# Side-chain swaps in an antibody against a DUF4404 protein

The surface covered by the antibody is mostly helical. It comprises the target's first few residues, a face of its N-terminal helix and a helical stretch near its C terminus, and it mixes small, nonpolar side chains with polar and charged ones. The target is a DUF4404 domain-containing protein from Roseimaritima, possibly a single domain of it, and the binder is an Fv made of heavy and light variable domains.

Target sequence: MTNERLNALLTALHAELESAETLDEQQAAQLKQTLDELKEKLPEEEAESGLVSRLRESAQQFEETHPQLTHTIGSLADALAQIGI

Starting design: VH: QVQLPESGPRLVKPSETLSLTCSVSGESISNSSFGWTWIRQHPGKGLEWIGNIYSDGSTNYSPSLKTRLTISIDTSKNQFYLRLNSATAADTAVYYCARDVLLQLEGGTIVIDIDVWGQGTTVTVSS VL: DIVMTQSPLSLPVTPGEPASISCRSSQSLRQSRLLSLLDWYLQKPGQSPQLLIYLGSFQDSGVPDRFSGSGSGTYFTLKISRVEAEDVGVYYCMQSRQLPLTFGQGTKVEIK

Computed backbone of the complex, before any changes:
Amino acid sequence: MTNERLNALLTALHAELESAETLDEQQAAQLKQTLDELKEKLPEEEAESGLVSRLRESAQQFEETHPQLTHTIGSLADALAQIGI
Amino acid sequence: QVQLPESGPRLVKPSETLSLTCSVSGESISNSSFGWTWIRQHPGKGLEWIGNIYSDGSTNYSPSLKTRLTISIDTSKNQFYLRLNSATAADTAVYYCARDVLLQLEGGTIVIDIDVWGQGTTVTVSS
Amino acid sequence: DIVMTQSPLSLPVTPGEPASISCRSSQSLRQSRLLSLLDWYLQKPGQSPQLLIYLGSFQDSGVPDRFSGSGSGTYFTLKISRVEAEDVGVYYCMQSRQLPLTFGQGTKVEIK
Repeated sequence: MTNERLNALLTALHAELESAETLDEQQAAQLKQTLDELKEKLPEEEAESGLVSRLRESAQQFEETHPQLTHTIGSLADALAQIGI
Repeated sequence: QVQLPESGPRLVKPSETLSLTCSVSGESISNSSFGWTWIRQHPGKGLEWIGNIYSDGSTNYSPSLKTRLTISIDTSKNQFYLRLNSATAADTAVYYCARDVLLQLEGGTIVIDIDVWGQGTTVTVSS
Repeated sequence: DIVMTQSPLSLPVTPGEPASISCRSSQSLRQSRLLSLLDWYLQKPGQSPQLLIYLGSFQDSGVPDRFSGSGSGTYFTLKISRVEAEDVGVYYCMQSRQLPLTFGQGTKVEIK
């Protein structure tokens, strides 16, 4: 996984989040904040501690109601963990 | 910058083994972000995926070639290899080595794309 | 195996005009709503293929903005907004949704 491909995944997840109309507002805001933090820090490799864990927790929160969002979040979390974030 | 020159015999006799080497420079083949693939192009035709190898040595082969095909990796030389047994005229093609960009998931590995290609080498199978 | 079918197979163009190439897959290539495991490659005359578009719609680094990819599911389109002489060659779509990786037949773009 390269940083360019990772940024593409982040962009797609942001767009998917904006189109998801049945999300709990607090859960969506937390996920959006986490995605924004990752996008700001992605080129510098200094991600805040716990960002990957917050992504995985967000995936669990959406598992029953938004399974495609859950798969996308999980894929992103796995990719970040492999590059050491 | 990453380069992937192919090398090996340009002429192979029928029934013999087609063998090629890809020498990777500018990147370690032990980097788990990438996979290493062989693709061929028959004269005047399109592209055919042959197979790939990951840094841990695991391989994936095209079903049409699997019974004749071996792909291997030597991390100490930063090279990976193609062997295609029992060559026929149908194996005449331009052969490319290339780099896969991988997405590694708990459920398996996905190829996203093929972002770097070698220059290609023509192999002719003929008497 | 997923069969990839391109149309047209030959595309004569005039520089400065738009061009459009379609690609259909025998199975869905969808990874998520906005991501498809579908790439576009250009093979210029005498050269190796080069990546243009990945994940259905994202430009590889250094690819001119006139190239755009769109579509989802089983139908995909590559558009060139204003063709330039350097854009001639054979365009291939490729799916990576499952192994073996499979390519379309290619679309030869040439100046008429």

Residues are numbered sequentially along each chain, without an antibody numbering scheme. Those labelled heavy or light belong to the binder, and all others to the target. Every structure is a model, and every verdict on binding comes from a computed assessment of the interface rather than a measurement.

At the start, heavy CDR-H1 and CDR-H3 hydrogen-bond to Met1, and CDR-H3 also reaches Arg5 and the stretch from Ser75 to Gln82. The light chain lies along the N-terminal helix from Glu4 to Ser19. Each candidate is made from, and compared with, the best design so far.

## Light Gln31Tyr and light Asp60Leu

Predicted affinity rises with light Gln31Tyr and Asp60Leu together. In CDR-L1, the glutamine only grazes Ser75, whereas the tyrosine packs against it and forms a hydrogen bond. In CDR-L2, the leucine gives up a salt bridge to Arg5 but removes a negative charge beside Glu4. Arg5 gains a salt bridge from heavy Asp115 and packing from heavy Val101. Either swap could be responsible, and both are carried forward.

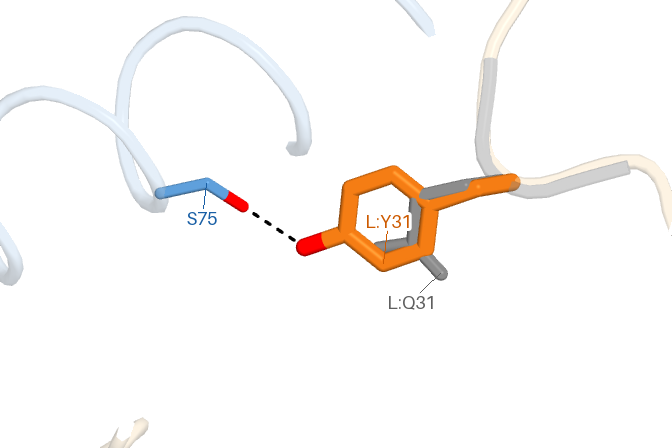
Light Gln31Tyr beside Ser75, with the old side chain gray, the new one orange and the target's residues blue. Here and below, any dashes link polar atoms that lie close in one sampled model; some don't hold up in repeat predictions, and the text doesn't count them.

## Heavy Leu105Arg

Heavy Leu105Arg is predicted to be harmful. The CDR-H3 leucine packs on Ser75 and Asp78. Arginine could in principle pair with that aspartate, but here it finds no lasting partner, and heavy Gln104 stops packing on Gln82. Lost packing without compensation probably explains the result, and leucine stays.

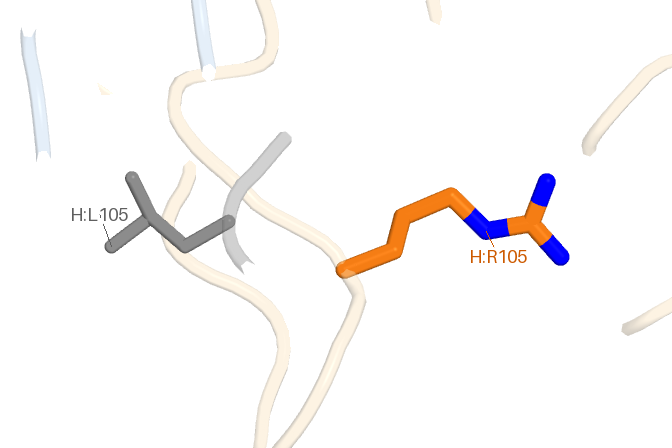
Heavy Leu105Arg, with the old binder laid onto the new pose and no target residue close enough to draw.

## Heavy Val101Ala and light Phe58Leu

Computed binding goes down sharply with heavy Val101Ala and light Phe58Leu, and the antibody can no longer be placed reliably. The CDR-H3 valine packs on Arg5, and the CDR-L2 phenylalanine covers Ala8 and Thr11. Both swaps remove nonpolar bulk facing the N-terminal helix, though their effects cannot be separated. Neither is kept.

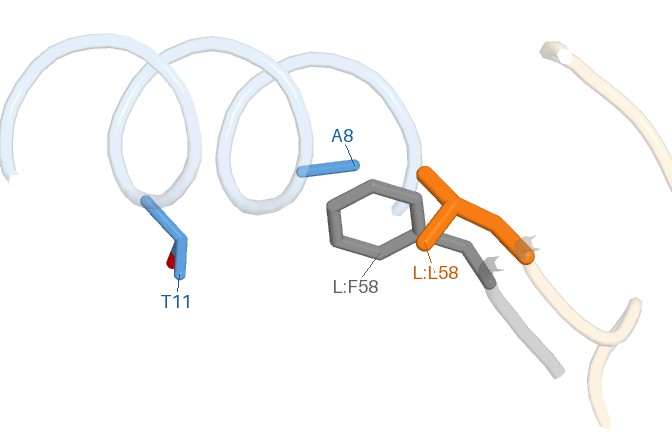
Light Phe58Leu with Ala8 and Thr11.

## Light Ser32Lys

The candidate with light Ser32Lys scores below the best design so far. The CDR-L1 serine makes only glancing contact with Glu16, Gln68 and Thr72. Lysine packs on His71 and hydrogen-bonds to Thr72 through its backbone, but light Tyr31 loses its hold on Ser75 and heavy Leu105 leaves Asp78. The longer side chain seems to gain contacts at its neighbours' expense, and it is discarded.

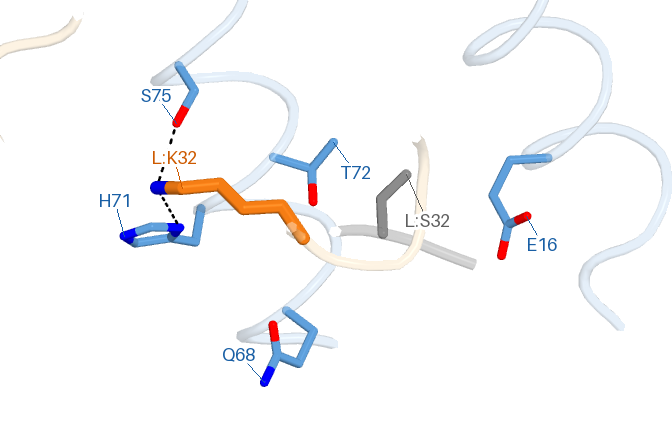
Light Ser32Lys among Glu16, Gln68, His71, Thr72 and Ser75.

## Heavy Leu105Phe and light Ser61Asn

Heavy Leu105Phe with light Ser61Asn leaves predicted affinity about level. Phenylalanine merely brushes Asp78, where leucine packs on both it and Ser75. The CDR-L2 asparagine retains the serine's hydrogen bond to Glu4, which comes from the binder's backbone. New bonds from light Arg30 to Gln68 and light Tyr31 to His71 may offset the lost packing. The pair is not adopted.

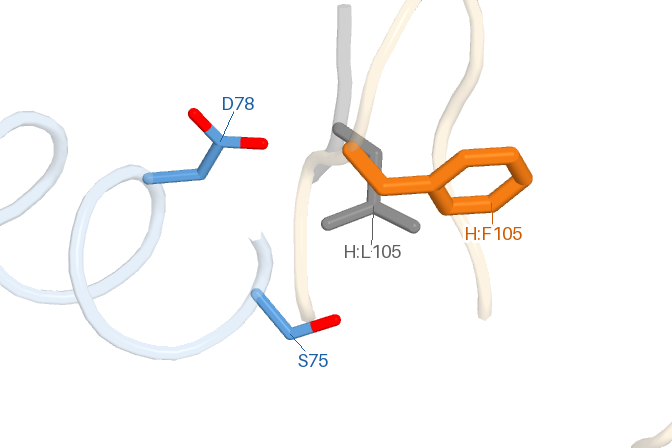
Heavy Leu105Phe with Ser75 and Asp78.

## Heavy Asp113Glu and light Tyr54Glu

Heavy Asp113Glu and light Tyr54Glu are expected to reduce affinity greatly, and they yield no trustworthy pose. The CDR-H3 aspartate forms a salt bridge with Arg5. The framework tyrosine packs on Glu4, Arg5 and Ala8 and hydrogen-bonds to the Glu4 backbone. Replacing that ring with an acid near Glu4 may be costly, as may lengthening the salt-bridging side chain. Both swaps are dropped.

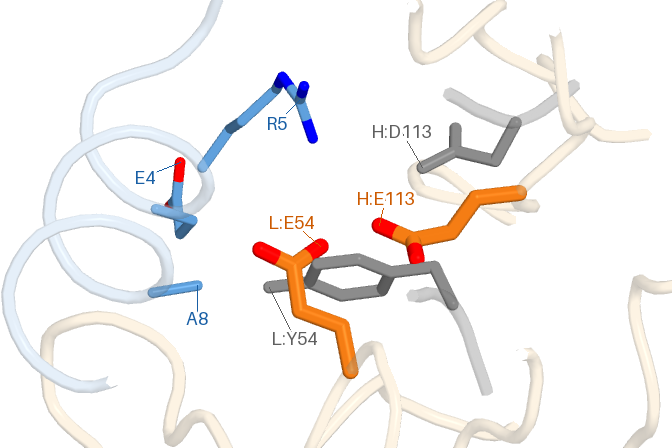
Light Tyr54Glu and heavy Asp113Glu with Glu4, Arg5 and Ala8.

## Light Arg30Lys

Light Arg30Lys is predicted to be harmless but brings no gain. Both residues are long and positive, and each only skims Gln68, so little appears to be at stake at this CDR-L1 position. Arginine remains.

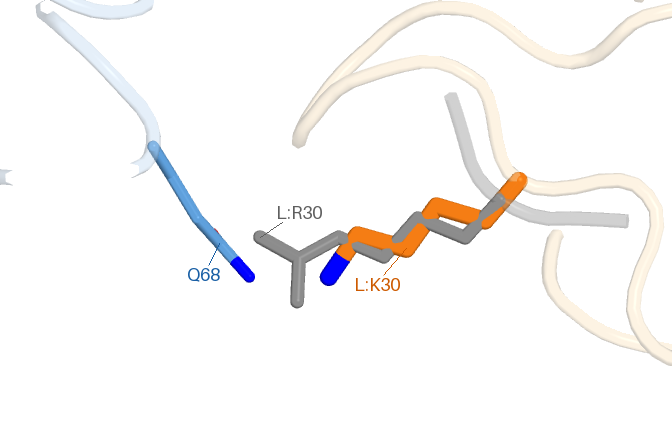
Light Arg30Lys near Gln68.

## Heavy Leu103Trp and light Tyr54Arg

Predicted affinity falls steeply with heavy Leu103Trp and light Tyr54Arg, and the binding position becomes uncertain. The CDR-H3 leucine touches Met1 and Ala79, bridging the two ends of the target. Tryptophan may be too large there, while the arginine replaces a packed ring with a positive charge near Arg5. Either could be at fault, and neither is retained.

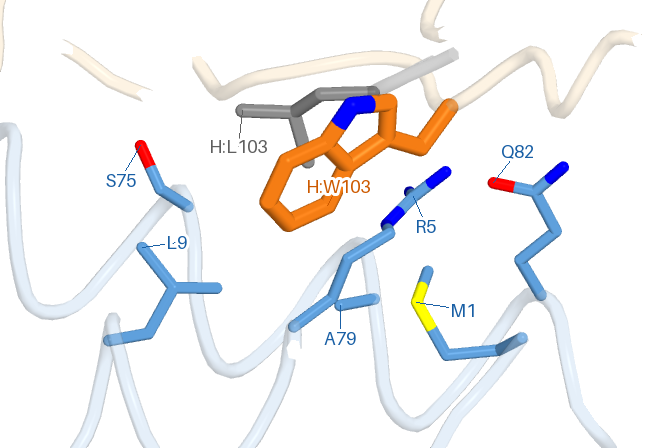
Heavy Leu103Trp among Met1, Arg5, Leu9, Ser75, Ala79 and Gln82.

## Heavy Ser33Trp and light Tyr54Lys

The pair heavy Ser33Trp and light Tyr54Lys scores far below the best design so far, with no dependable model of the complex. The small CDR-H1 serine lies against Met1 and hydrogen-bonds to its backbone, an arrangement tryptophan could crowd. Lysine, like glutamate and arginine, lacks the flat face of light Tyr54. The candidate is set aside.

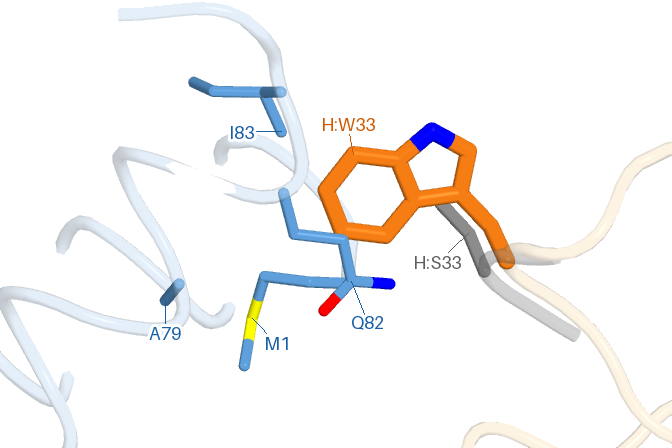
Heavy Ser33Trp, laid onto the earlier design's pose, with Met1, Ala79, Gln82 and Ile83.

## Heavy Val101Glu and light Tyr31Ser

With heavy Val101Glu and light Tyr31Ser, computed binding drops a long way and no convincing pose emerges. Glutamate might seem a natural partner for Arg5, but it replaces nonpolar packing and adds an acid where heavy Asp113 and Asp115 already serve. Serine keeps a hydroxyl but loses the ring that rests on Ser75. Both explanations are tentative, and the swaps go no further.

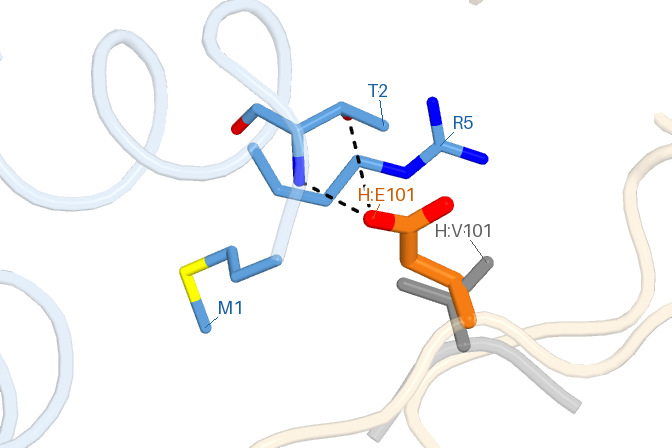
Heavy Val101Glu with Met1, Thr2 and Arg5.

## Light Phe58Ala and light Ser61Leu

Light Phe58Ala and Ser61Leu together are predicted to be very harmful, leaving the antibody's placement in doubt. Alanine removes the ring covering Ala8 and Thr11. Leucine could still make the serine's backbone bond to Glu4, but it brings nonpolar bulk beside a charged residue. The lost ring is a plausible but unisolated cause, and both swaps are rejected.

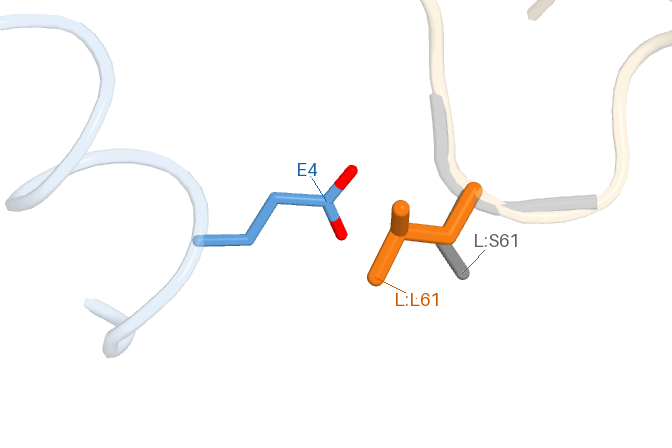
Light Ser61Leu, laid onto the earlier design's pose, beside Glu4.

## Heavy Leu103Val and light Leu60Ile

Heavy Leu103Val with light Leu60Ile is expected to reduce affinity severely, and the modelled complex is unreliable. Valine may be too short to span Met1 and Ala79. Light Leu60 has only marginal contact with Glu4 and Arg5, although a side chain branching nearer the backbone could alter its loop. The contacts do not fully explain so large an effect, and both leucines stay.

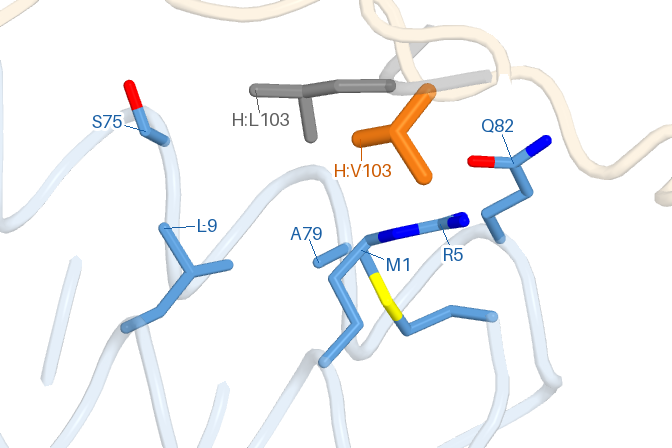
Heavy Leu103Val among Met1, Arg5, Leu9, Ser75, Ala79 and Gln82.

## Heavy Leu103Tyr and light Leu60Asn

Predicted affinity falls with heavy Leu103Tyr and light Leu60Asn. The tyrosine keeps Met1 but trades Ala79 for Arg5, while the asparagine is as peripheral as the leucine it replaces. Heavy Glu106 gains contact with Gly74 and Ser75, but heavy Val101, Gln104 and Leu105 lose their packing on Arg5, Gln82 and Asp78, respectively. This suggests a less favourable seating of CDR-H3, and the pair is not kept.

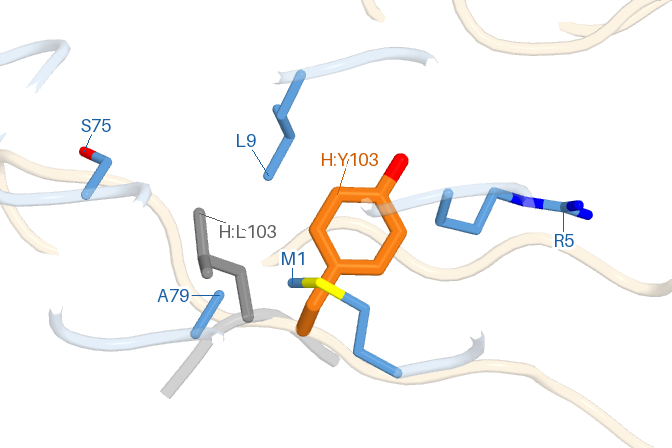
Heavy Leu103Tyr with Met1, Arg5, Leu9, Ser75 and Ala79.

## Heavy Leu102Tyr

Computed binding goes up substantially with heavy Leu102Tyr alone. This CDR-H3 residue keeps its backbone-to-backbone hydrogen bond with Met1 and adds a bond from its backbone to Gln82. Heavy Ser32 also bonds to Gln82, and heavy Val101 now packs on Met1 and Thr2. Because the new bonds use the binder's backbone, the ring probably acts indirectly, perhaps by settling the heavy loops against the target. This candidate becomes the best design so far.

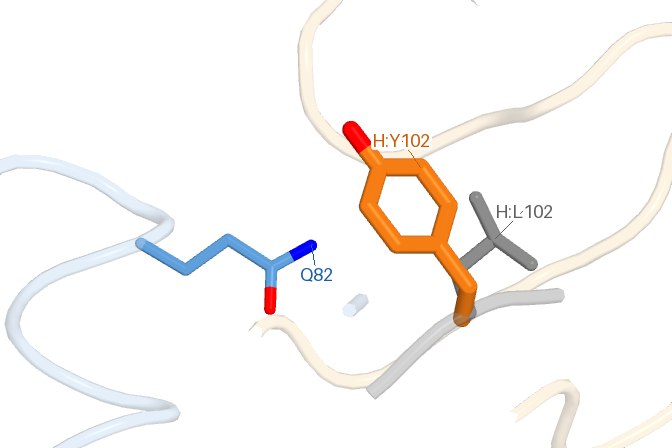
Heavy Leu102Tyr near Gln82.

## Heavy Leu105Arg and light Ser32Ala

Heavy Leu105Arg combined with light Ser32Ala is predicted to be helpful. The leucine at this stage packs only on Asp78, whereas the arginine packs on Ser75 and Asp78, hydrogen-bonds to the former and forms a salt bridge with the latter. The alanine just grazes Thr72, losing the serine's faint contacts with Glu16 and Gln68, and light Arg30 gains a hydrogen bond to Gln68.

The same arginine swap lowered predicted affinity earlier, so its value appears to depend on its surroundings. Heavy Tyr102, light Ala32 or both may let it reach its partners. Both swaps are carried forward.

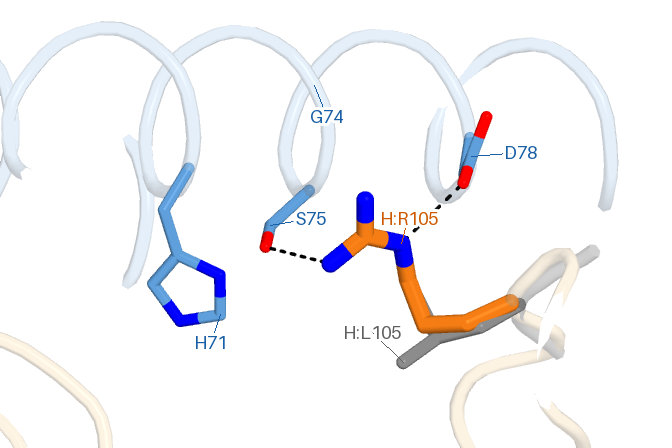
Heavy Leu105Arg with His71, Gly74, Ser75 and Asp78.

## Light Ala32Lys

With light Ala32Lys, the candidate scores far below the best design so far. Lysine makes more contact than alanine, packing on His71 and Thr72 and hydrogen-bonding to Ser75. However, heavy Leu103 and Arg105 stop packing on Asp78, and light Arg30 loses its bond to Gln68. As before, a long side chain here seems to displace more useful interactions, so alanine stays.

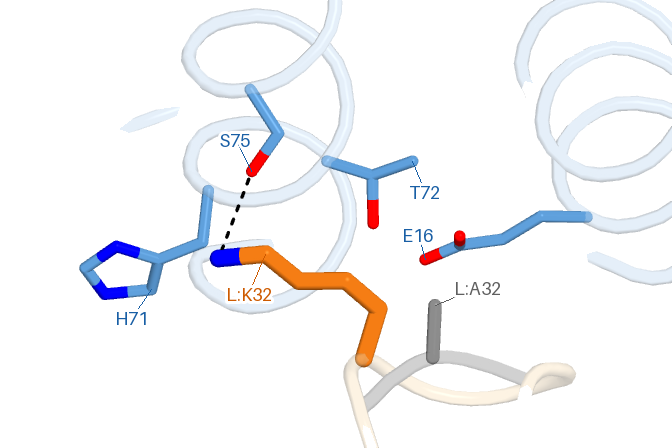
Light Ala32Lys among Glu16, His71, Thr72 and Ser75.

## The resulting design

The best design overall carries heavy Leu102Tyr and Leu105Arg with light Gln31Tyr, Ser32Ala and Asp60Leu. Its predicted affinity is far above that of the starting design, and its interface is modelled with confidence.

Final design: VH: QVQLPESGPRLVKPSETLSLTCSVSGESISNSSFGWTWIRQHPGKGLEWIGNIYSDGSTNYSPSLKTRLTISIDTSKNQFYLRLNSATAADTAVYYCARDVYLQREGGTIVIDIDVWGQGTTVTVSS VL: DIVMTQSPLSLPVTPGEPASISCRSSQSLRYARLLSLLDWYLQKPGQSPQLLIYLGSFQLSGVPDRFSGSGSGTYFTLKISRVEAEDVGVYYCMQSRQLPLTFGQGTKVEIK

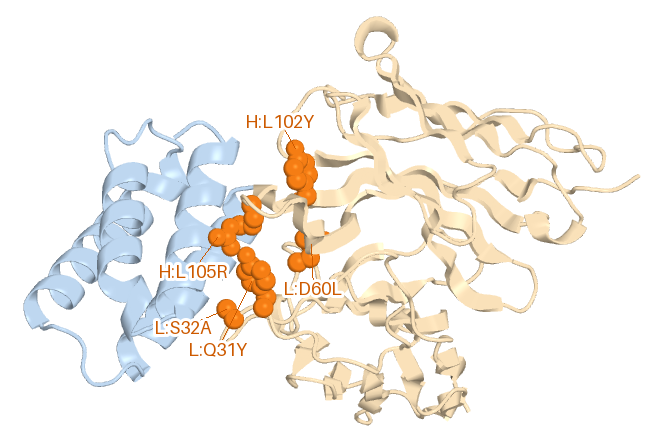
The whole final complex, with the target pale blue, the binder pale orange and the side chains that differ from the start as orange spheres.

## What this target wants from a binder

The predictions favour a binder that holds both ends of the target. The heavy loops bond to Met1 and Gln82 largely through their backbones, and tyrosine at heavy 102 is the one swap shown to raise computed binding by itself. The models keep a small serine at heavy 33 and a medium-sized leucine at heavy 103, between Met1 and Ala79. Around Arg5, they combine packing from heavy Val101 and Ile112 with salt bridges from heavy Asp113 and Asp115.

Along the N-terminal helix, the favoured surface is aromatic and aliphatic: light Tyr54 and Phe58 cover the patch around Ala8, and light Leu34 and Leu35 cover Ala12. The preferred design also has an uncharged residue at light 60, near Glu4. On the C-terminal helix, it places light Tyr31 against His71 and Ser75, and heavy Arg105 against Asp78, although that arginine makes its contacts only in the later setting.

The clearest thing to avoid is lysine at light 32, where the predictions prefer a small residue. They also argue against charging light 54, shrinking light 58, and replacing heavy Val101 or Leu103, though each of these was tried only alongside another swap. Above all, they favour new contacts that leave the neighbouring ones intact.